# Antibody side chains against the exodeoxyribonuclease 7 small subunit

The surface this antibody covers combines a threonine-rich loop near the N-terminus, a helical face of acidic residues and leucines, and a short turn between helices. It belongs to the exodeoxyribonuclease 7 small subunit from Actinomycetes.

Target sequence: MRSTTPINTTPINQLGYEACRDELIEVVRLLEQGGLNLDMSLKLWERGEQLAKRCEEHLDGARQRVADVLSARQVEEA

Starting antibody Fv: VH: QVQLVQSGAEVKKPGASVKVSCKAFGYTNNYYYIHWVRQAPGQGLEWVGWINFSNGNTNYAQKFQGRVTMTRDTSISTAYMELSRLRSDDTAVYYCARSLAYYLPFDIWGQGTMVTVSS VL: DIQMTQSPSSVSASVGDRVTIACRASESVQIFLNWYQQRPGKAPQLLIYATRTLHSGVPSRFSGSGSGTDFTLTINSLQPEDFATYYCQQTYDSTPTFGGGTKLEIK

Numbering runs sequentially along each chain, and each mutant is compared with the parent, the best design so far. All structures and outcomes here are computed predictions, not measurements.

## 1. Light 30 and 49

What is the effect of histidine in place of light Gln30 and asparagine in place of light Tyr49? Predicted binding suffers.

In the parent, the glutamine hydrogen-bonds to target Asn37, and the tyrosine to target Glu26 and Arg29. The replacements may not reach these partners, but the mutant's pose is too uncertain to tell.

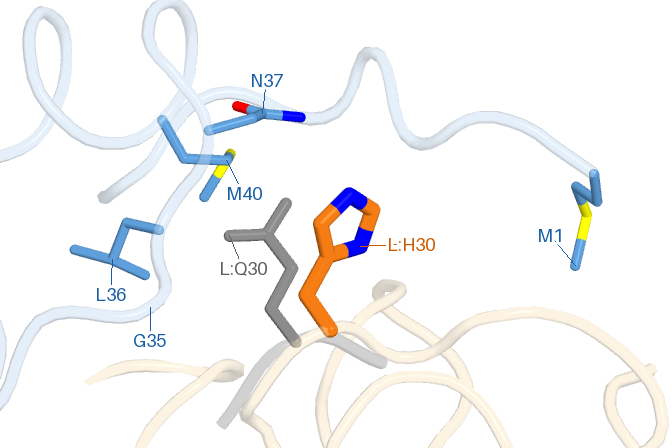
Histidine (orange) in place of light Gln30 (gray), with target Leu36, Asn37 and Met40 (blue). Dashes in these pictures mark polar contacts in a single prediction; a bond that most other predictions lack is treated as absent in the text.

## 2. Heavy 31 and 54, light 32

How does a mutant fare with phenylalanine in place of heavy Tyr31, threonine in place of heavy Ser54 and tyrosine in place of light Phe32? It is predicted to fare worse.

The original heavy residues hydrogen-bond to the target's Gln14 backbone and Thr10, while light Phe32 lies against target Leu30, Leu36 and Met40. A hydroxyl may suit that greasy patch poorly, though no reliable pose confirms this.

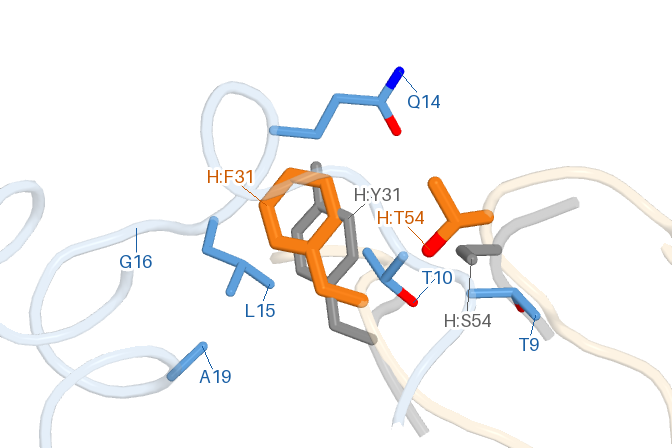
Phenylalanine and threonine in place of heavy Tyr31 and Ser54, with target Thr10, Gln14 and Leu15.

## 3. Heavy 54 and 105

What comes of valine in place of heavy Ser54 and glycine in place of heavy Pro105? A predicted improvement, making this the new parent.

Valine trades serine's hydrogen bond to target Thr10 for packing against target Gln14, which also gains a bond from heavy Asn55. Neither proline nor glycine steadily touches the target, so any contribution there is probably indirect.

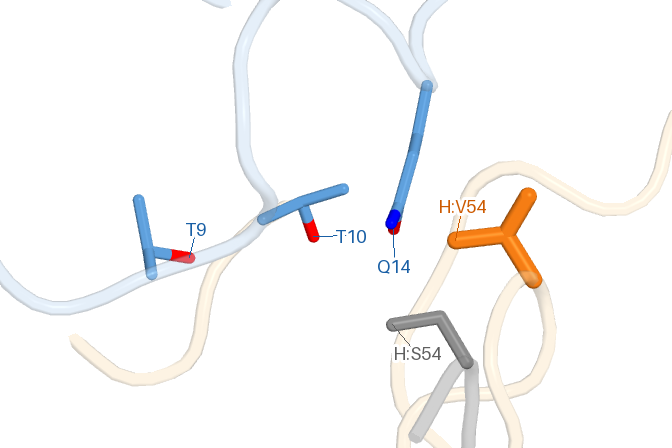
Valine in place of heavy Ser54, with target Thr10 and Gln14.

## 4. Light 30 and 94

Do glutamate in place of light Gln30 and glycine in place of light Ser94 improve binding? No, they make predicted binding worse.

Glutamate bonds to target Asn37 but loses glutamine's backbone bond there and its surrounding packing, perhaps because a carboxylate cannot donate hydrogen bonds. Glycine only grazes target Thr5, while the parent's serine has no steady contact.

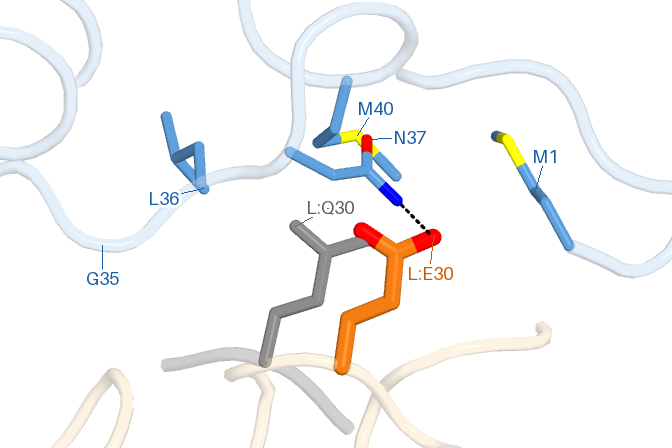
Glutamate in place of light Gln30, with target Leu36, Asn37 and Met40.

## 5. Heavy 102, light 32

What is the effect of phenylalanine in place of heavy Tyr102 and tyrosine in place of light Phe32? Predicted binding suffers badly.

One ring, lying against target Asn8 and Thr9 in the parent, loses a hydroxyl, while the ring on the greasy patch gains one. The mutant cannot be placed reliably. Both mutants with light Tyr32 lose ground, but neither isolates it.

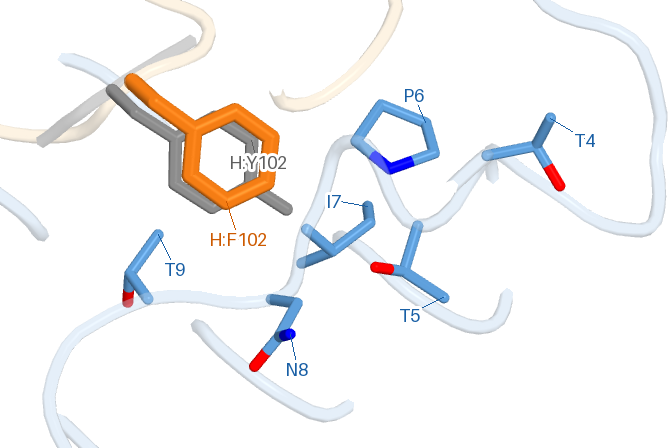
Phenylalanine in place of heavy Tyr102, with target Asn8 and Thr9.

## 6. Heavy 31 and 101

How does a mutant fare with phenylalanine in place of heavy Tyr31 and leucine in place of heavy Ala101? About equally in the prediction, so the parent stays.

Phenylalanine keeps contact with target Leu15 and Ala19. Leucine reaches further than alanine, packing against target Asn8 and Glu23, but hydrogen bonds to target Thr9 and Glu23 disappear elsewhere. Gains and losses may cancel.

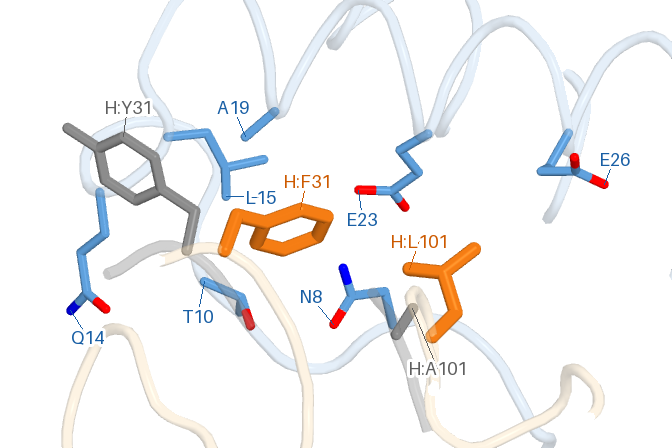
Phenylalanine and leucine in place of heavy Tyr31 and Ala101, with target Asn8, Ala19 and Glu23.

## 7. Light 30 and 94

What comes of tyrosine in place of light Gln30 and leucine in place of light Ser94? A reduction in predicted binding.

Tyrosine rests on target Asn37 without glutamine's backbone bond, and light Phe32 loses its packing on target Leu30. Leucine, like serine, finds no steady partner, making the ring the likelier cause.

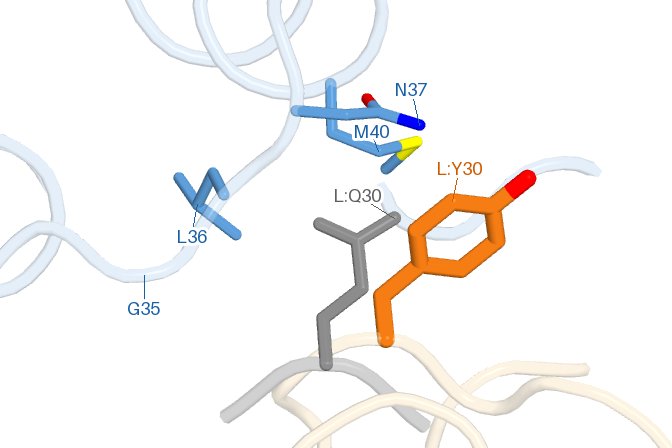
Tyrosine in place of light Gln30, with target Leu36 and Asn37.

## 8. Heavy 101, light 30 and 52

Do arginine in place of heavy Ala101, tryptophan in place of light Gln30 and alanine in place of light Arg52 improve binding? No, predicted binding is far worse.

The light substitutions remove side chains that bond to the target backbone at Asn37 and Gln33. Added bulk may also crowd the interface, but without a trustworthy pose this remains conjecture.

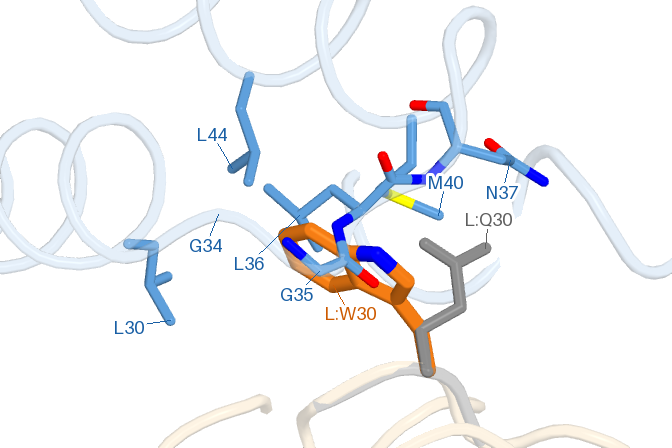
Tryptophan in place of light Gln30, laid onto the parent's pose, with target Leu36, Asn37 and Met40.

## 9. Heavy 31 and 102, light 93

What is the effect of serine in place of heavy Tyr31, isoleucine in place of heavy Tyr102 and serine in place of light Asp93? Predicted binding improves, and all three carry forward.

Heavy Ser31 only brushes target Leu15, Gly16 and Ala19, where tyrosine packs. Isoleucine shifts contact from target Asn8 and Thr9 to Pro6, a suitably nonpolar partner. Light 93 has no steady contact either way. These contacts do not clearly explain the gain.

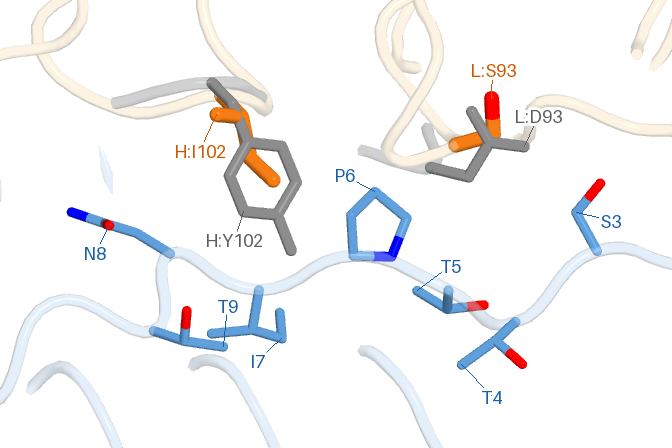
Isoleucine in place of heavy Tyr102 and serine in place of light Asp93, with target Ser3 through Thr9.

## 10. Heavy 103, light 92

How does a mutant fare with leucine in place of heavy Tyr103 and tryptophan in place of light Tyr92? It is predicted to fare worse.

Leucine keeps target Ile7 but gives up tyrosine's packing on target Leu30 and Leu44 and its hydrogen bond to target Glu23. Both new residues gain contacts along the target's N-terminal stretch, apparently too little to replace that grip on the helices.

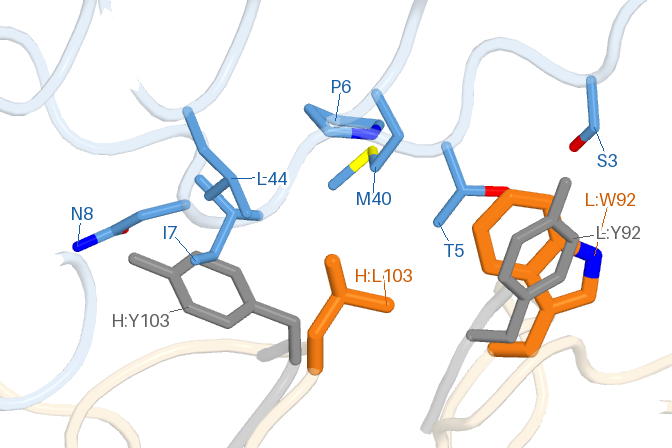
Leucine in place of heavy Tyr103 and tryptophan in place of light Tyr92, with target Thr5, Ile7 and Met40.

## 11. Heavy 29 and 102

What comes of phenylalanine in place of heavy Asn29 and threonine in place of heavy Ile102? A predicted improvement, and both join the parent.

Threonine exchanges packing on target Pro6 for packing on target Asn8 and a hydrogen bond to its backbone, which heavy Tyr33 now bonds to as well. Phenylalanine loses asparagine's faint touch on target Glu18, so the small polar threonine seems the likelier contributor.

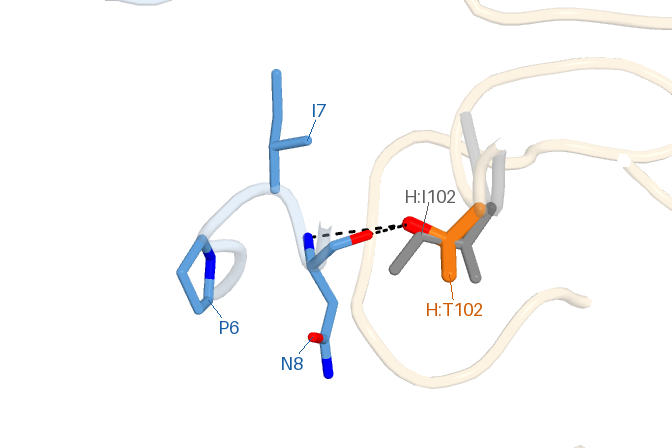
Threonine in place of heavy Ile102, with target Pro6, Ile7 and Asn8.

## 12. Heavy 100 and 101, light 31

Do lysine in place of heavy Leu100, valine in place of heavy Ala101 and aspartate in place of light Ile31 improve binding? No, they make modelled binding worse.

Lysine forms a salt bridge with target Asp22, valine packs against target Glu23, and aspartate bonds to target Gln33 and Gly35. However, leucine's packing along the helix is gone, as is isoleucine's on target Leu30 and Leu36. The new bonds probably cannot repay that loss.

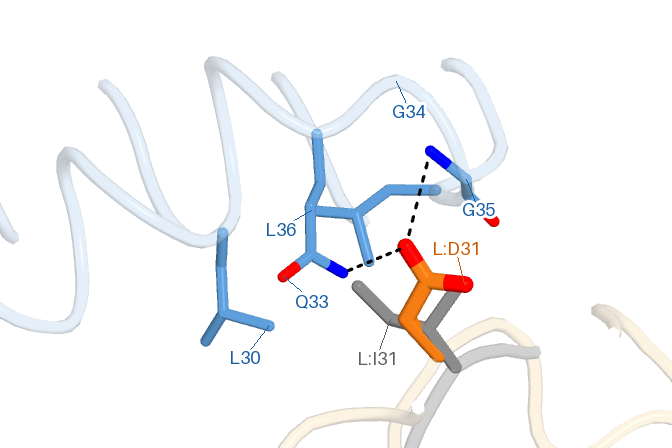
Aspartate in place of light Ile31, with target Leu30, Gln33 and Gly35.

## 13. Heavy 50, light 51

What is the effect of threonine in place of heavy Trp50 and serine in place of light Thr51? Predicted binding suffers.

Tryptophan's packing on target Asn8 vanishes, along with the bonds from heavy Tyr33 and Thr102 to that residue's backbone. The large ring may hold the target loop in position. Light 51 merely skims target Gln33 in both designs.

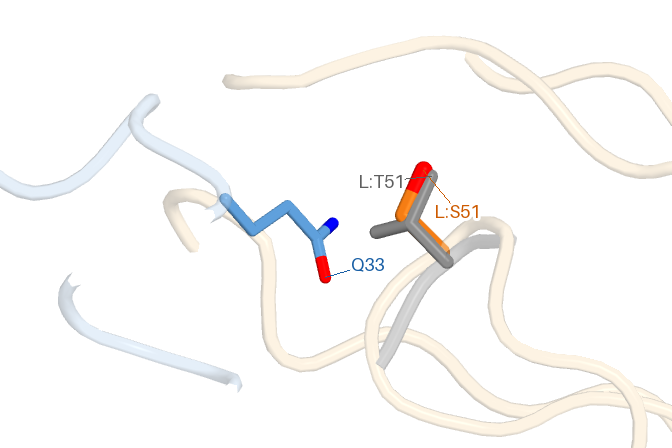
Serine in place of light Thr51, with target Gln33.

## 14. Light 30 and 93

How does a mutant fare with histidine in place of both light Gln30 and light Ser93? It is predicted to fare far worse.

Light His30 touches target Asn37 without the backbone bond, light Ile31 slips off target Leu30, and hydrogen bonds rearrange elsewhere. Light 93 still has no steady contact. The lost backbone bond fits earlier mutants, but may not explain so large a drop.

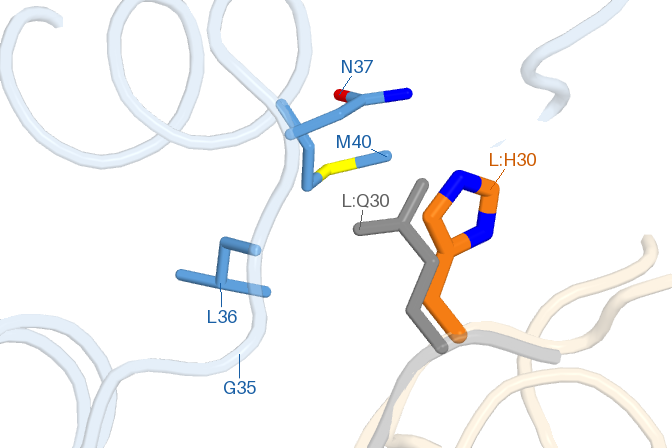
Histidine in place of light Gln30, with target Leu36 and Asn37.

## 15. Heavy 27 and 55

What comes of tryptophan in place of heavy Tyr27 and aspartate in place of heavy Asn55? A reduction in computed binding.

Aspartate loses asparagine's hydrogen bond to target Gln14, plausibly because it lacks the amide donor. Neither ring at heavy 27 steadily engages the target.

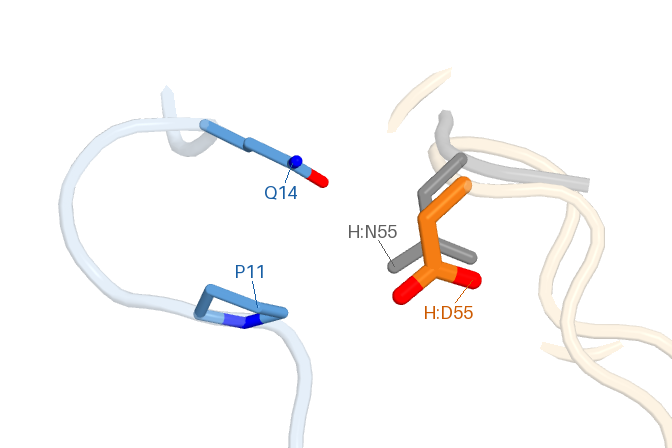
Aspartate in place of heavy Asn55, with target Pro11 and Gln14.

## What this target wants

The best design is mutant 11, predicted to bind far better than the start. It carries heavy Phe29, Ser31, Val54, Thr102 and Gly105, plus light Ser93.

Final sequence: VH: QVQLVQSGAEVKKPGASVKVSCKAFGYTFNSYYIHWVRQAPGQGLEWVGWINFVNGNTNYAQKFQGRVTMTRDTSISTAYMELSRLRSDDTAVYYCARSLATYLGFDIWGQGTMVTVSS VL: DIQMTQSPSSVSASVGDRVTIACRASESVQIFLNWYQQRPGKAPQLLIYATRTLHSGVPSRFSGSGSGTDFTLTINSLQPEDFATYYCQQTYSSTPTFGGGTKLEIK

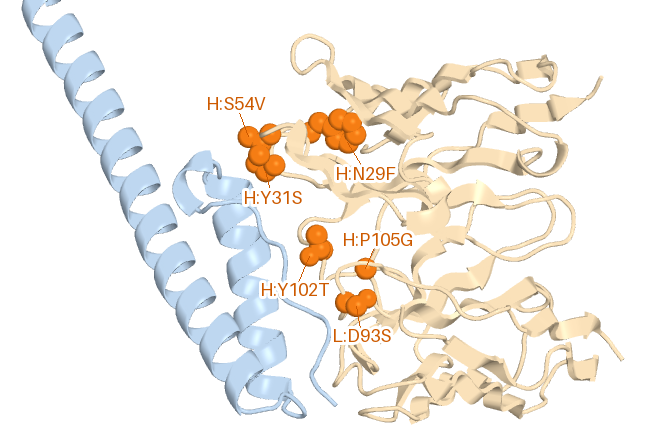
The final complex, with the target pale blue, the binder pale orange and the changed side chains as orange spheres.

Because substitutions come in groups, individual preferences are inferences. On the target's helices and turn, the predictions favor nonpolar packing from heavy Leu100, light Ile31 and light Phe32, with heavy Tyr103 supplying both a ring and a hydroxyl. Along the N-terminal loop, they favor a large aromatic at heavy 50, a small hydrophobe at heavy 54 and a short hydroxyl side chain at heavy 102.

They also favor neutral amides at light 30 and heavy 55, bonding to the target's Asn37 backbone and Gln14. They weigh against acids at those two positions, rings at light 30, tyrosine at light 32, and trading hydrophobic contact for charge.